# Designing a minibinder against a Spo0A homolog

A leucine on a helix of the target, ringed by side chains from the starting binder, marks this site. The target is a stage 0 sporulation protein A homolog from Bacillota, possibly a single domain of it, and the binder has 63 residues. Every structure and outcome here is a prediction, with no binding measurements behind it.

Target: MVKVLIADDQELIRESLKIILDSKPDIEVTDAVSDGLEVIRSVREKRPDIILLDIRMPRLDGVSCTKIIKEGYPDIKIIILTTFDDDEYVFNALKYGASGYLLKGISMDSLVEAINTVYQGQAMINPDIASKVSNFSQNWL

Starting binder: MSSEKLYELFKKFVEKVDAKGPKNRDDFLLYGSWEFEDFVKDLSPEEKKEFVRMFKEYVRRRR

Here is the predicted structure of the unmutated complex.
């Protein structure tokens, strides 16, 4: 049973993801929250295995959430939900320990596959983003 | 906008989502949720609420 926390500020996306994931026998949705401070609260109340994490959320963005969660709960896996124009934020979230990303636009089958892949300890990173992460890390070091 | 124009916009939304090739109702729901803001961003709050109602109803009836 894979425990998943959904974090996205768009209500229809939260509702749709919950409906879809609740239909899967091996997935339990622990909560669906709309901002980054609610992510922190929800993790404390019911620790998930995976967080599907929108980057652009009010109060505390997904980059900051990734850093805080990975510092306090290193075993929780974070999968970033992103659009094509979020590359800078995705790059920073991966630097802070996110396990990969999903493009908003993917199919249900791809969403479930990514969750299972990351749960098993593998990363889901687009090659273009991986190149940017490598270059960015060199500049930081 | 009129109810007729809003429904025509909704039909265009459905066509856009169907063009992505959803395999089933859950795929349609997910693809629709990804596309949704592009279609409703210029609508009034009342029009957006009606668009959500039409979408949820359409998904519920879809085979």
């Amino acid at each position: 049973m894979v425990k998943v926390l959904i974090a996205d500020d768009q209500e229809l996306i939260r509702e749709s993801l919950k409906i879809i994931l609740d239909s899967k026998p091996d997935i339990e949705v622990t909560d669906a929250v709309s901002d980054g401070l609610e992510v922190i609260r929800s993790v404390r109340e019911k620790r998930p295995d995976i967080i599907l994490l929108d980057i652009r959320m009010p109060r505390l963005d997904g980059v900051s959430c990734t850093k805080i969660i990975k510092e306090g709960y290193p075993d929780i896996k974070i999968i970033i939900l992103t659009t094509f124009d979020d590359d800078e934020y995705v790059f920073n979230a991966l630097k802070y320990g996110a396990s990969g990303y999903l493009l908003k636009g993917i199919s249900m089958d791809s969403l479930v596959e990514a969750i299972n892949t990351v749960y098993q300890g593998q990363a889901m990173i687009n090659p273009d983003i991986a190149s940017k992460v490598s270059n960015f890390s060199q500049n930081w070091l | 906008m009129s109810s007729e124009k809003l429904y025509e916009l909704f039909k265009k939304f459905v066509e856009k989502v169907d063009a992505k090739g959803p395999k089933n109702r859950d795929d349609f729901l997910l693809y629709g949720s990804w596309e949704f803001e592009d279609f409703v961003k210029d609508l009034s709050p009342e029009e957006k609420k009606e668009f959500v109602r039409m979408f949820k109803e359409y998904v519920r009836r879809r085979r």

That leucine is the target's L12. The binder's second helix lies along the target's L12 to I20 stretch and its K104 to M108 loop, while the third helix reaches L12 and E15. Each round makes replacements in the current lead, the best design so far, and they are carried forward only if they improve on it.

## Round 1: D27K, L29F, L30E, S33N

What do these four replacements in the second helix do?

Result: They are predicted to impair binding severely, and the model cannot place the binder reliably. D27 had hydrogen-bonded to the target's M108 backbone, while L29, L30 and S33 covered a largely greasy surface including target I13 and I20. Putting a charge there may be costly, but no single replacement can be blamed.

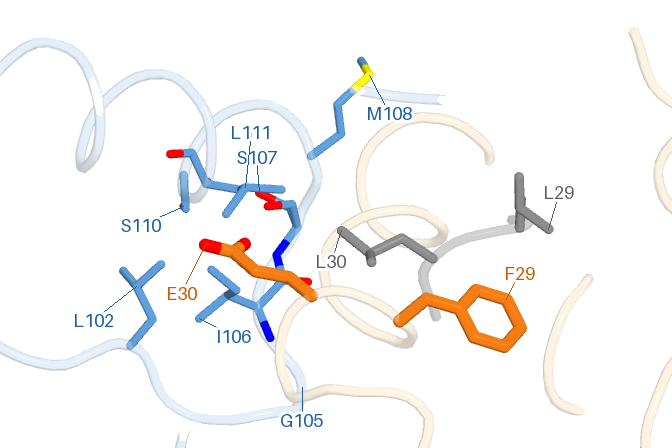
L29F and L30E overlaid on the earlier pose near target I106, M108 and L111, with old side chains gray, new ones orange and target residues blue. Only one of the repeated predictions is pictured each time, with dashes for its possible hydrogen bonds; the description keeps to bonds found in a majority of the models.

## Round 2: K56I

How does isoleucine compare with this third-helix lysine?

Result: K56I underperforms in silico. The salt bridge to target E15 gives way to a contact with target L12, and binder E37 now meets target Q10. These gains apparently do not pay for losing a polar partner for E15.

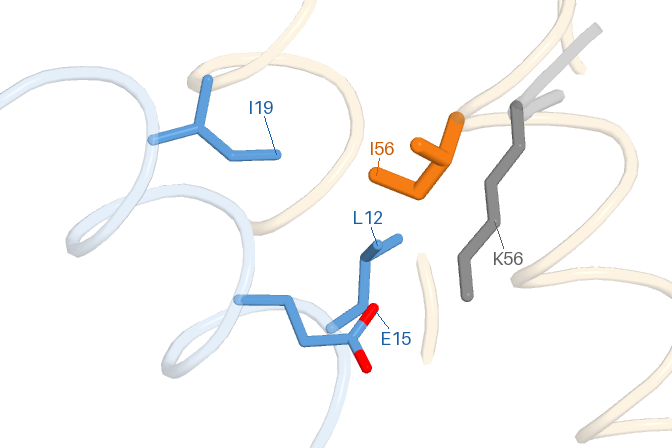
K56I beside target L12, E15 and I19.

## Round 3: S33L

What happens when this second-helix serine becomes leucine?

Result: The design is far less likely to bind, by the model. Leucine keeps the serine's contacts with target L12 and I13 and adds S16, but binder D26, L29 and L30 lose touch with target M108, I19 and I20, respectively. The extra bulk probably props the helix away.

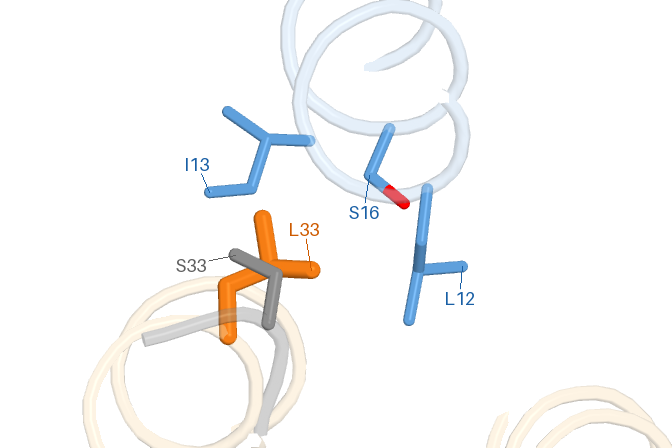
S33L with target L12, I13 and S16.

## Round 4: D26N, L29Y, S33P, F36W

How does the second helix respond to this set?

Result: The variant underperforms badly in silico, with no dependable binding arrangement. The original residues all touched the target, from M108 and I20 across to L12. Proline may disrupt the helix and the larger rings may crowd it, though these effects cannot be separated.

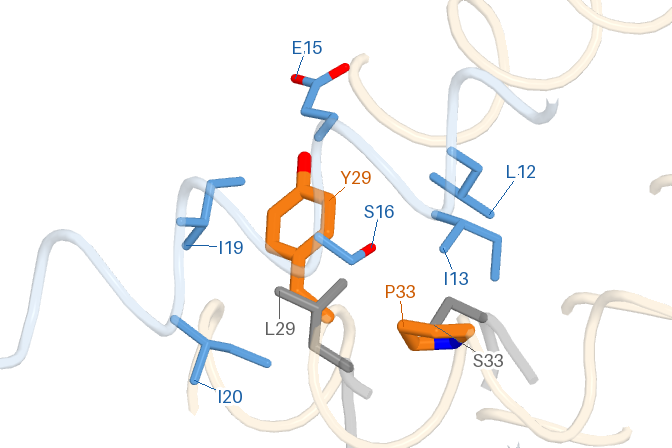
L29Y and S33P near target L12, I13, S16 and I20.

## Round 5: L30M

What does methionine do at this second-helix position?

Result: L30M is predicted to impair binding greatly. Leucine lay against target I20, S107 and M108; methionine keeps only I20 and reaches L17. Binder S33 gains a hydrogen bond to target S16 but leaves L12, suggesting that the unbranched side chain seats the helix differently.

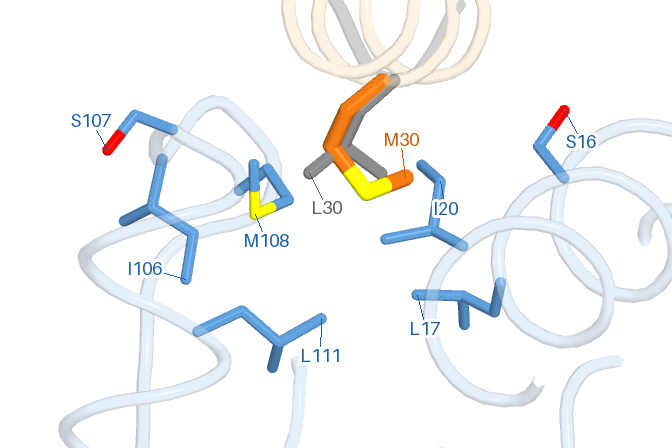
L30M among target L17, I20, S107 and M108.

## Round 6: L30W

And what does tryptophan do there?

Result: By the model, this design is much less likely to bind. The ring leaves target I20, reaches L17, L81 and K104, and hydrogen-bonds to the I106 backbone. Meanwhile binder W34 loses its own bond to that backbone and its contact with target I13. The new tryptophan seems to gain at the existing one's expense.

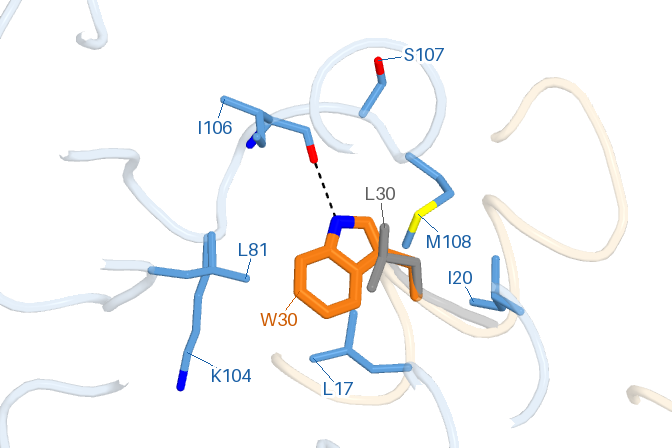
L30W with target L17, L81, K104 and I106.

## Round 7: V52K

What follows from a lysine at this third-helix position?

Result: V52K is predicted to improve binding and enters the current lead. Valine made no lasting contact, whereas lysine forms salt bridges with target E11 and E15. Its length and positive charge appear well matched to this acidic pair.

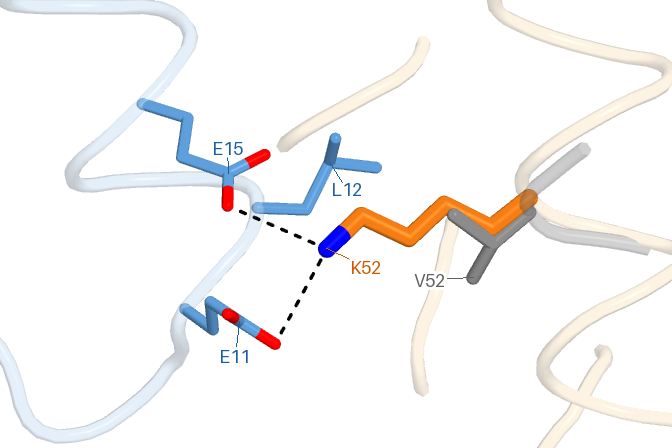
V52K facing target E11, L12 and E15.

## Round 8: D27E, L29Q, F36L, K56Y

How does this set across the second and third helices fare?

Result: It underperforms by a wide margin in silico. E27 touches target M108 without the former backbone bond, Q29 trades packing on target S16, I19 and I20 for a hydrogen bond to S16, and L36 lets go of target L12. Y56 touches L12, but the salt bridges from binder positions 52 and 56 vanish. The losses are too widespread to assign to one replacement.

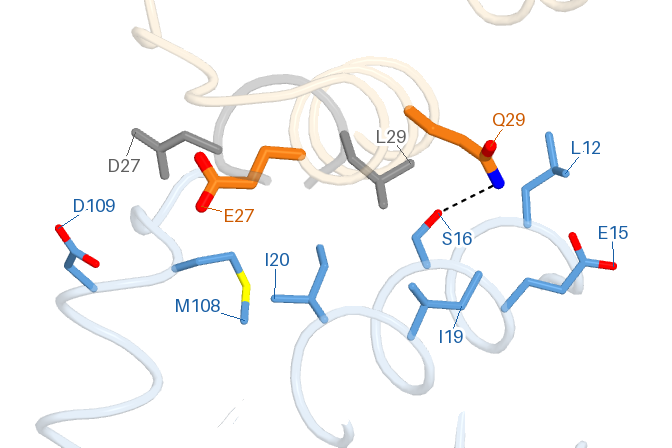
L29Q and D27E near target S16, I19, I20 and M108.

## Round 9: S33A, E47D, R62F, R63Q

What comes of one interface replacement and three elsewhere?

Result: Predicted binding is about unchanged, so the current lead stays. Alanine touches target L12 and I13 just as serine did. Binder positions 47, 62 and 63 make no persistent target contact before or after.

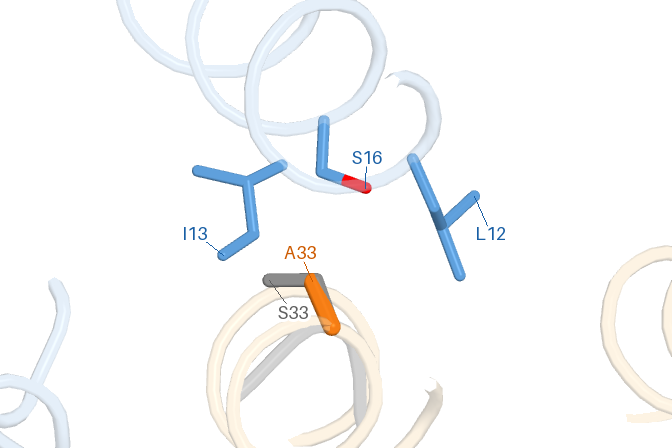
S33A against target L12, I13 and S16.

## Round 10: K20L, D26H, L29N, W34T

What is the effect of these first- and second-helix replacements?

Result: Together they are predicted to impair binding sharply, leaving the complex uncertain. Binder K20 was outside the interface, but D26 and L29 covered target I20, and W34 spanned target I13 and the loop. Small polar residues at 29 and 34 plausibly leave that surface poorly covered.

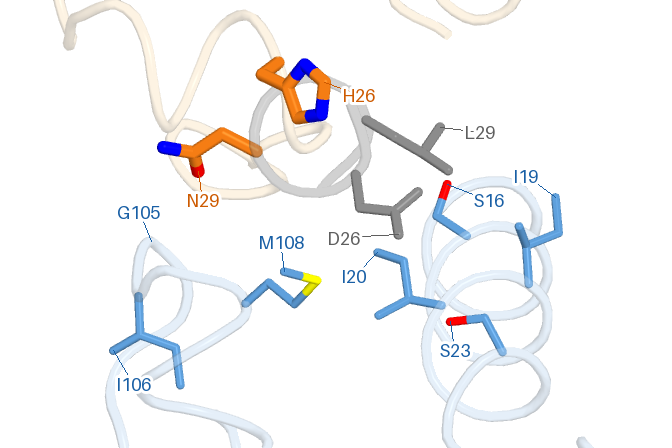
L29N and D26H superimposed on the earlier pose near target S16, I19, I20 and M108.

## Round 11: S33Y

How does tyrosine behave at position 33?

Result: S33Y is far less likely to bind, by the model, which finds no convincing placement. As with leucine, the likely cause is too little room against target L12 and I13.

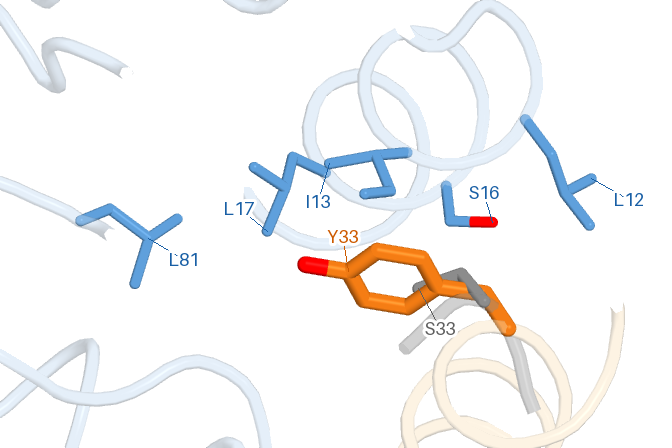
S33Y near target L12, I13, S16 and L17.

## Round 12: N24A, L29M, F36M, E37K

What happens with replacements in the second helix and the loop before it?

Result: The design underperforms heavily in silico and has no trustworthy docked position. N24 had only grazed target M108, L29 and F36 covered target I19, I20 and L12, and E37 met target Q10. Flexible methionines may fit less snugly, but the cause is unresolved.

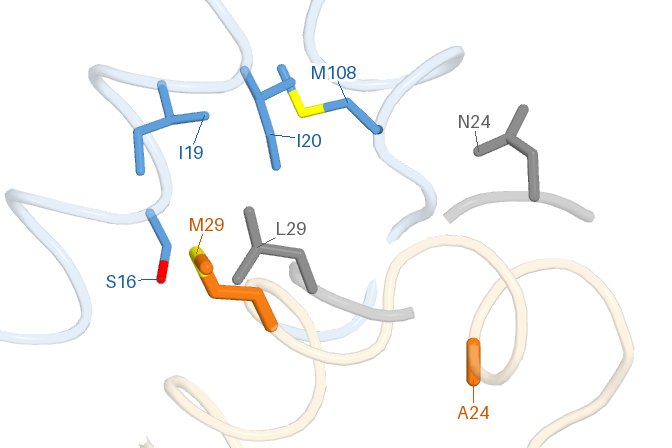
L29M and N24A near target I19, I20 and M108.

## Round 13: L30I, E37Q, K52R, F55M

How do these chemically similar side chains compare with the originals?

Result: They are predicted to impair binding substantially. I30 touches target L17 instead of I20 and M108, Q37 only brushes target Q10, and R52 pairs with target E11 but not E15. M55 still meets target L12. Similar chemistry need not preserve contacts, though the individual costs are unknown.

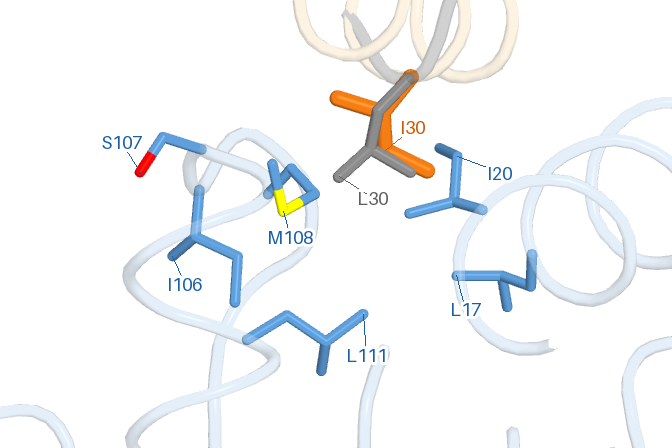
L30I among target L17, I20 and M108.

## Round 14: K52I

What changes with isoleucine at position 52?

Result: K52I is less likely to bind, by the model. The salt bridges to target E11 and E15 disappear with nothing in exchange, recalling the original valine.

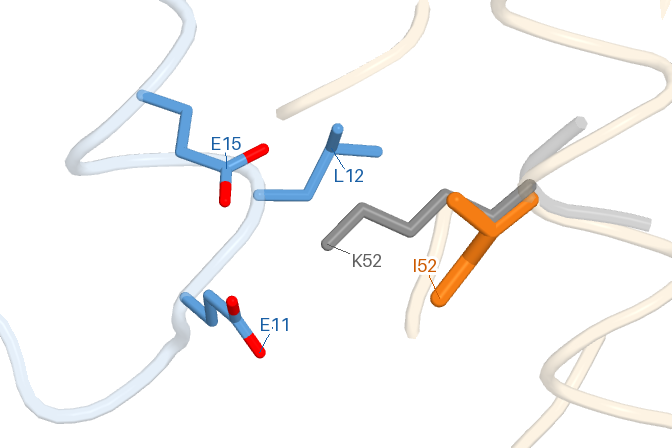
K52I opposite target E11, L12 and E15.

## Round 15: K20M, E37Q, K52D, F55M

What do these replacements across the three helices do?

Result: The variant underperforms severely in silico, and its placement is unreliable. Aspartate puts a negative charge where K52 paired with target E11 and E15. Repulsion is plausible, but the positions facing target Q10 and L12 change too.

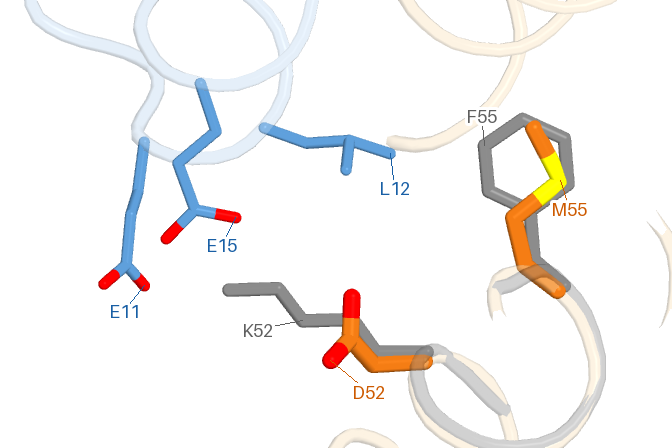
K52D and F55M laid over the earlier pose beside target E11, L12 and E15.

## Round 16: G21N, Y31Q, K56Y, Y58E

How does the design fare with two replacements at the interface and two outside it?

Result: The set is predicted to improve binding, and all four join the current lead. Where Y31 rested on target S107, glutamine hydrogen-bonds to the backbone of target G105 and I106. Y56 exchanges the salt bridge for a hydrogen bond to target E15 and packs against L12, which binder K52 now also touches. Positions 21 and 58 remain without steady contacts.

Unlike isoleucine, tyrosine can serve both L12 and E15. However, K56Y was also part of round 8, and no replacement here is tested alone, so the credit is shared.

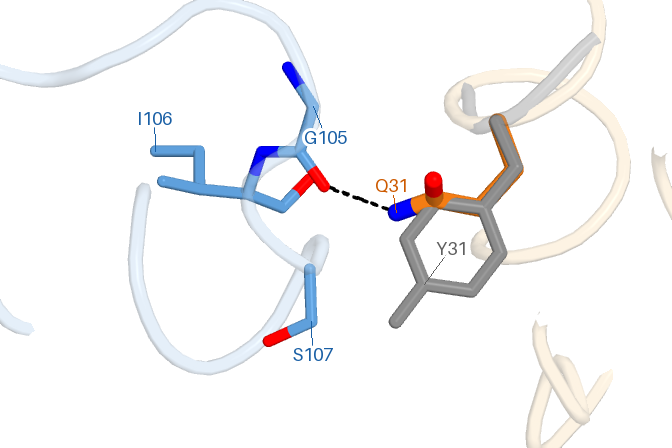
Y31Q beside target G105, I106 and S107.

## Round 17: S33A

What does this replacement do by itself?

Result: S33A performs about the same in silico and is not kept. Contacts with target L12 and I13 persist, suggesting that small size matters more than the hydroxyl.

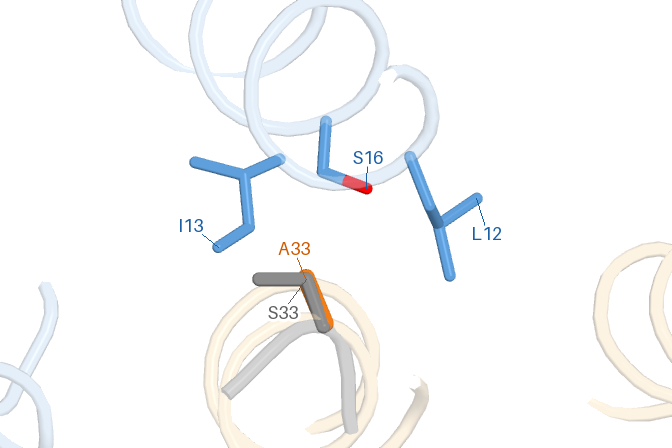
S33A next to target L12, I13 and S16.

## Round 18: L30D, Q31K, E37A, F55V

What follows from this set in the second and third helices?

Result: The design is much less likely to bind, by the model, and no clear complex emerges. Aspartate brings charge to where L30 met target I20 and M108, lysine removes the amide that bonded to the target's loop, and valine shrinks a partner of target L12. Any of these could contribute; E37 had hardly touched target Q10.

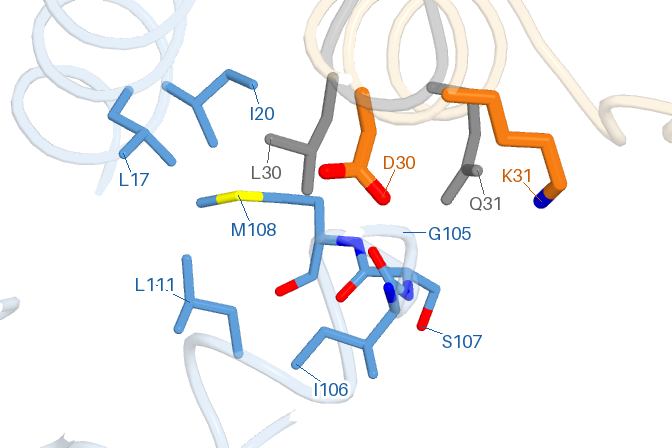
L30D and Q31K near target I20, G105, I106 and M108.

## Round 19: K52L

How does leucine compare with lysine at position 52?

Result: K52L is predicted to impair binding. Leucine retains the contact with target L12 but forfeits the salt bridges to E11 and E15, and binder L29 slips off target I20. Hydrophobic contact alone seems insufficient here.

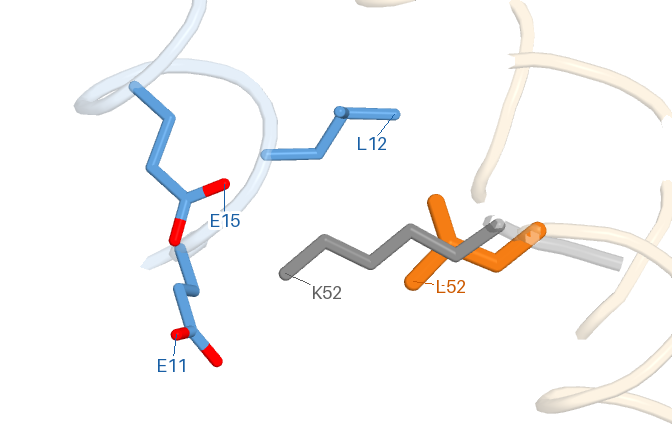
K52L with target E11, L12 and E15.

## What this target wants from a binder

The best design comes from round 16 and carries G21N, Y31Q, V52K, K56Y and Y58E. It outperforms the starting binder in silico, and its interface is modelled with confidence.

Final binder: MSSEKLYELFKKFVEKVDAKNPKNRDDFLLQGSWEFEDFVKDLSPEEKKEFKRMFYEEVRRRR

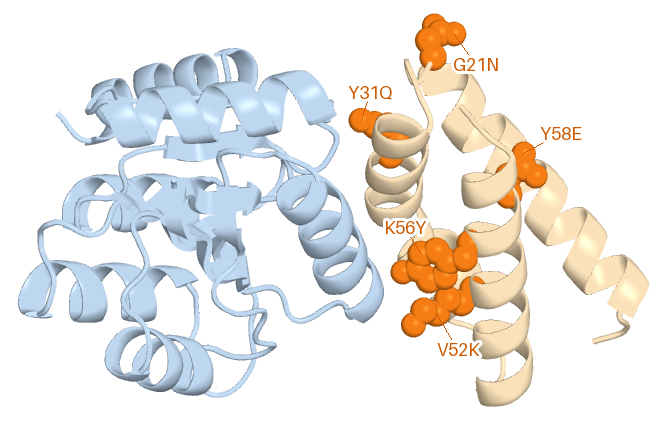
The final complex, with the target pale blue, the binder pale orange and side chains that differ from the start as orange spheres.

Along the second helix, the predictions favor a close fit: leucine at binder position 30 against target I20 and M108, and serine or alanine at 33 against target L12 and I13. They also favor keeping L29, W34, F36 and F55 as hydrophobic cover, although these are replaced only in combinations.

Around that core, they favor polar partners, most clearly lysine at 52 for target E11 and E15. The best design also uses Y56 for target L12 and E15, and D27, Q31 and W34 for backbone hydrogen bonds around the target's loop. Binder D26 rests on target I20 and M108, and binder K23 pairs with target D109.

The predictions argue against bulk at 33, methionine or tryptophan at 30, and purely hydrophobic side chains at 52 or 56. New contacts are worth judging by what they displace, since several variants gain some while loosening their neighbors.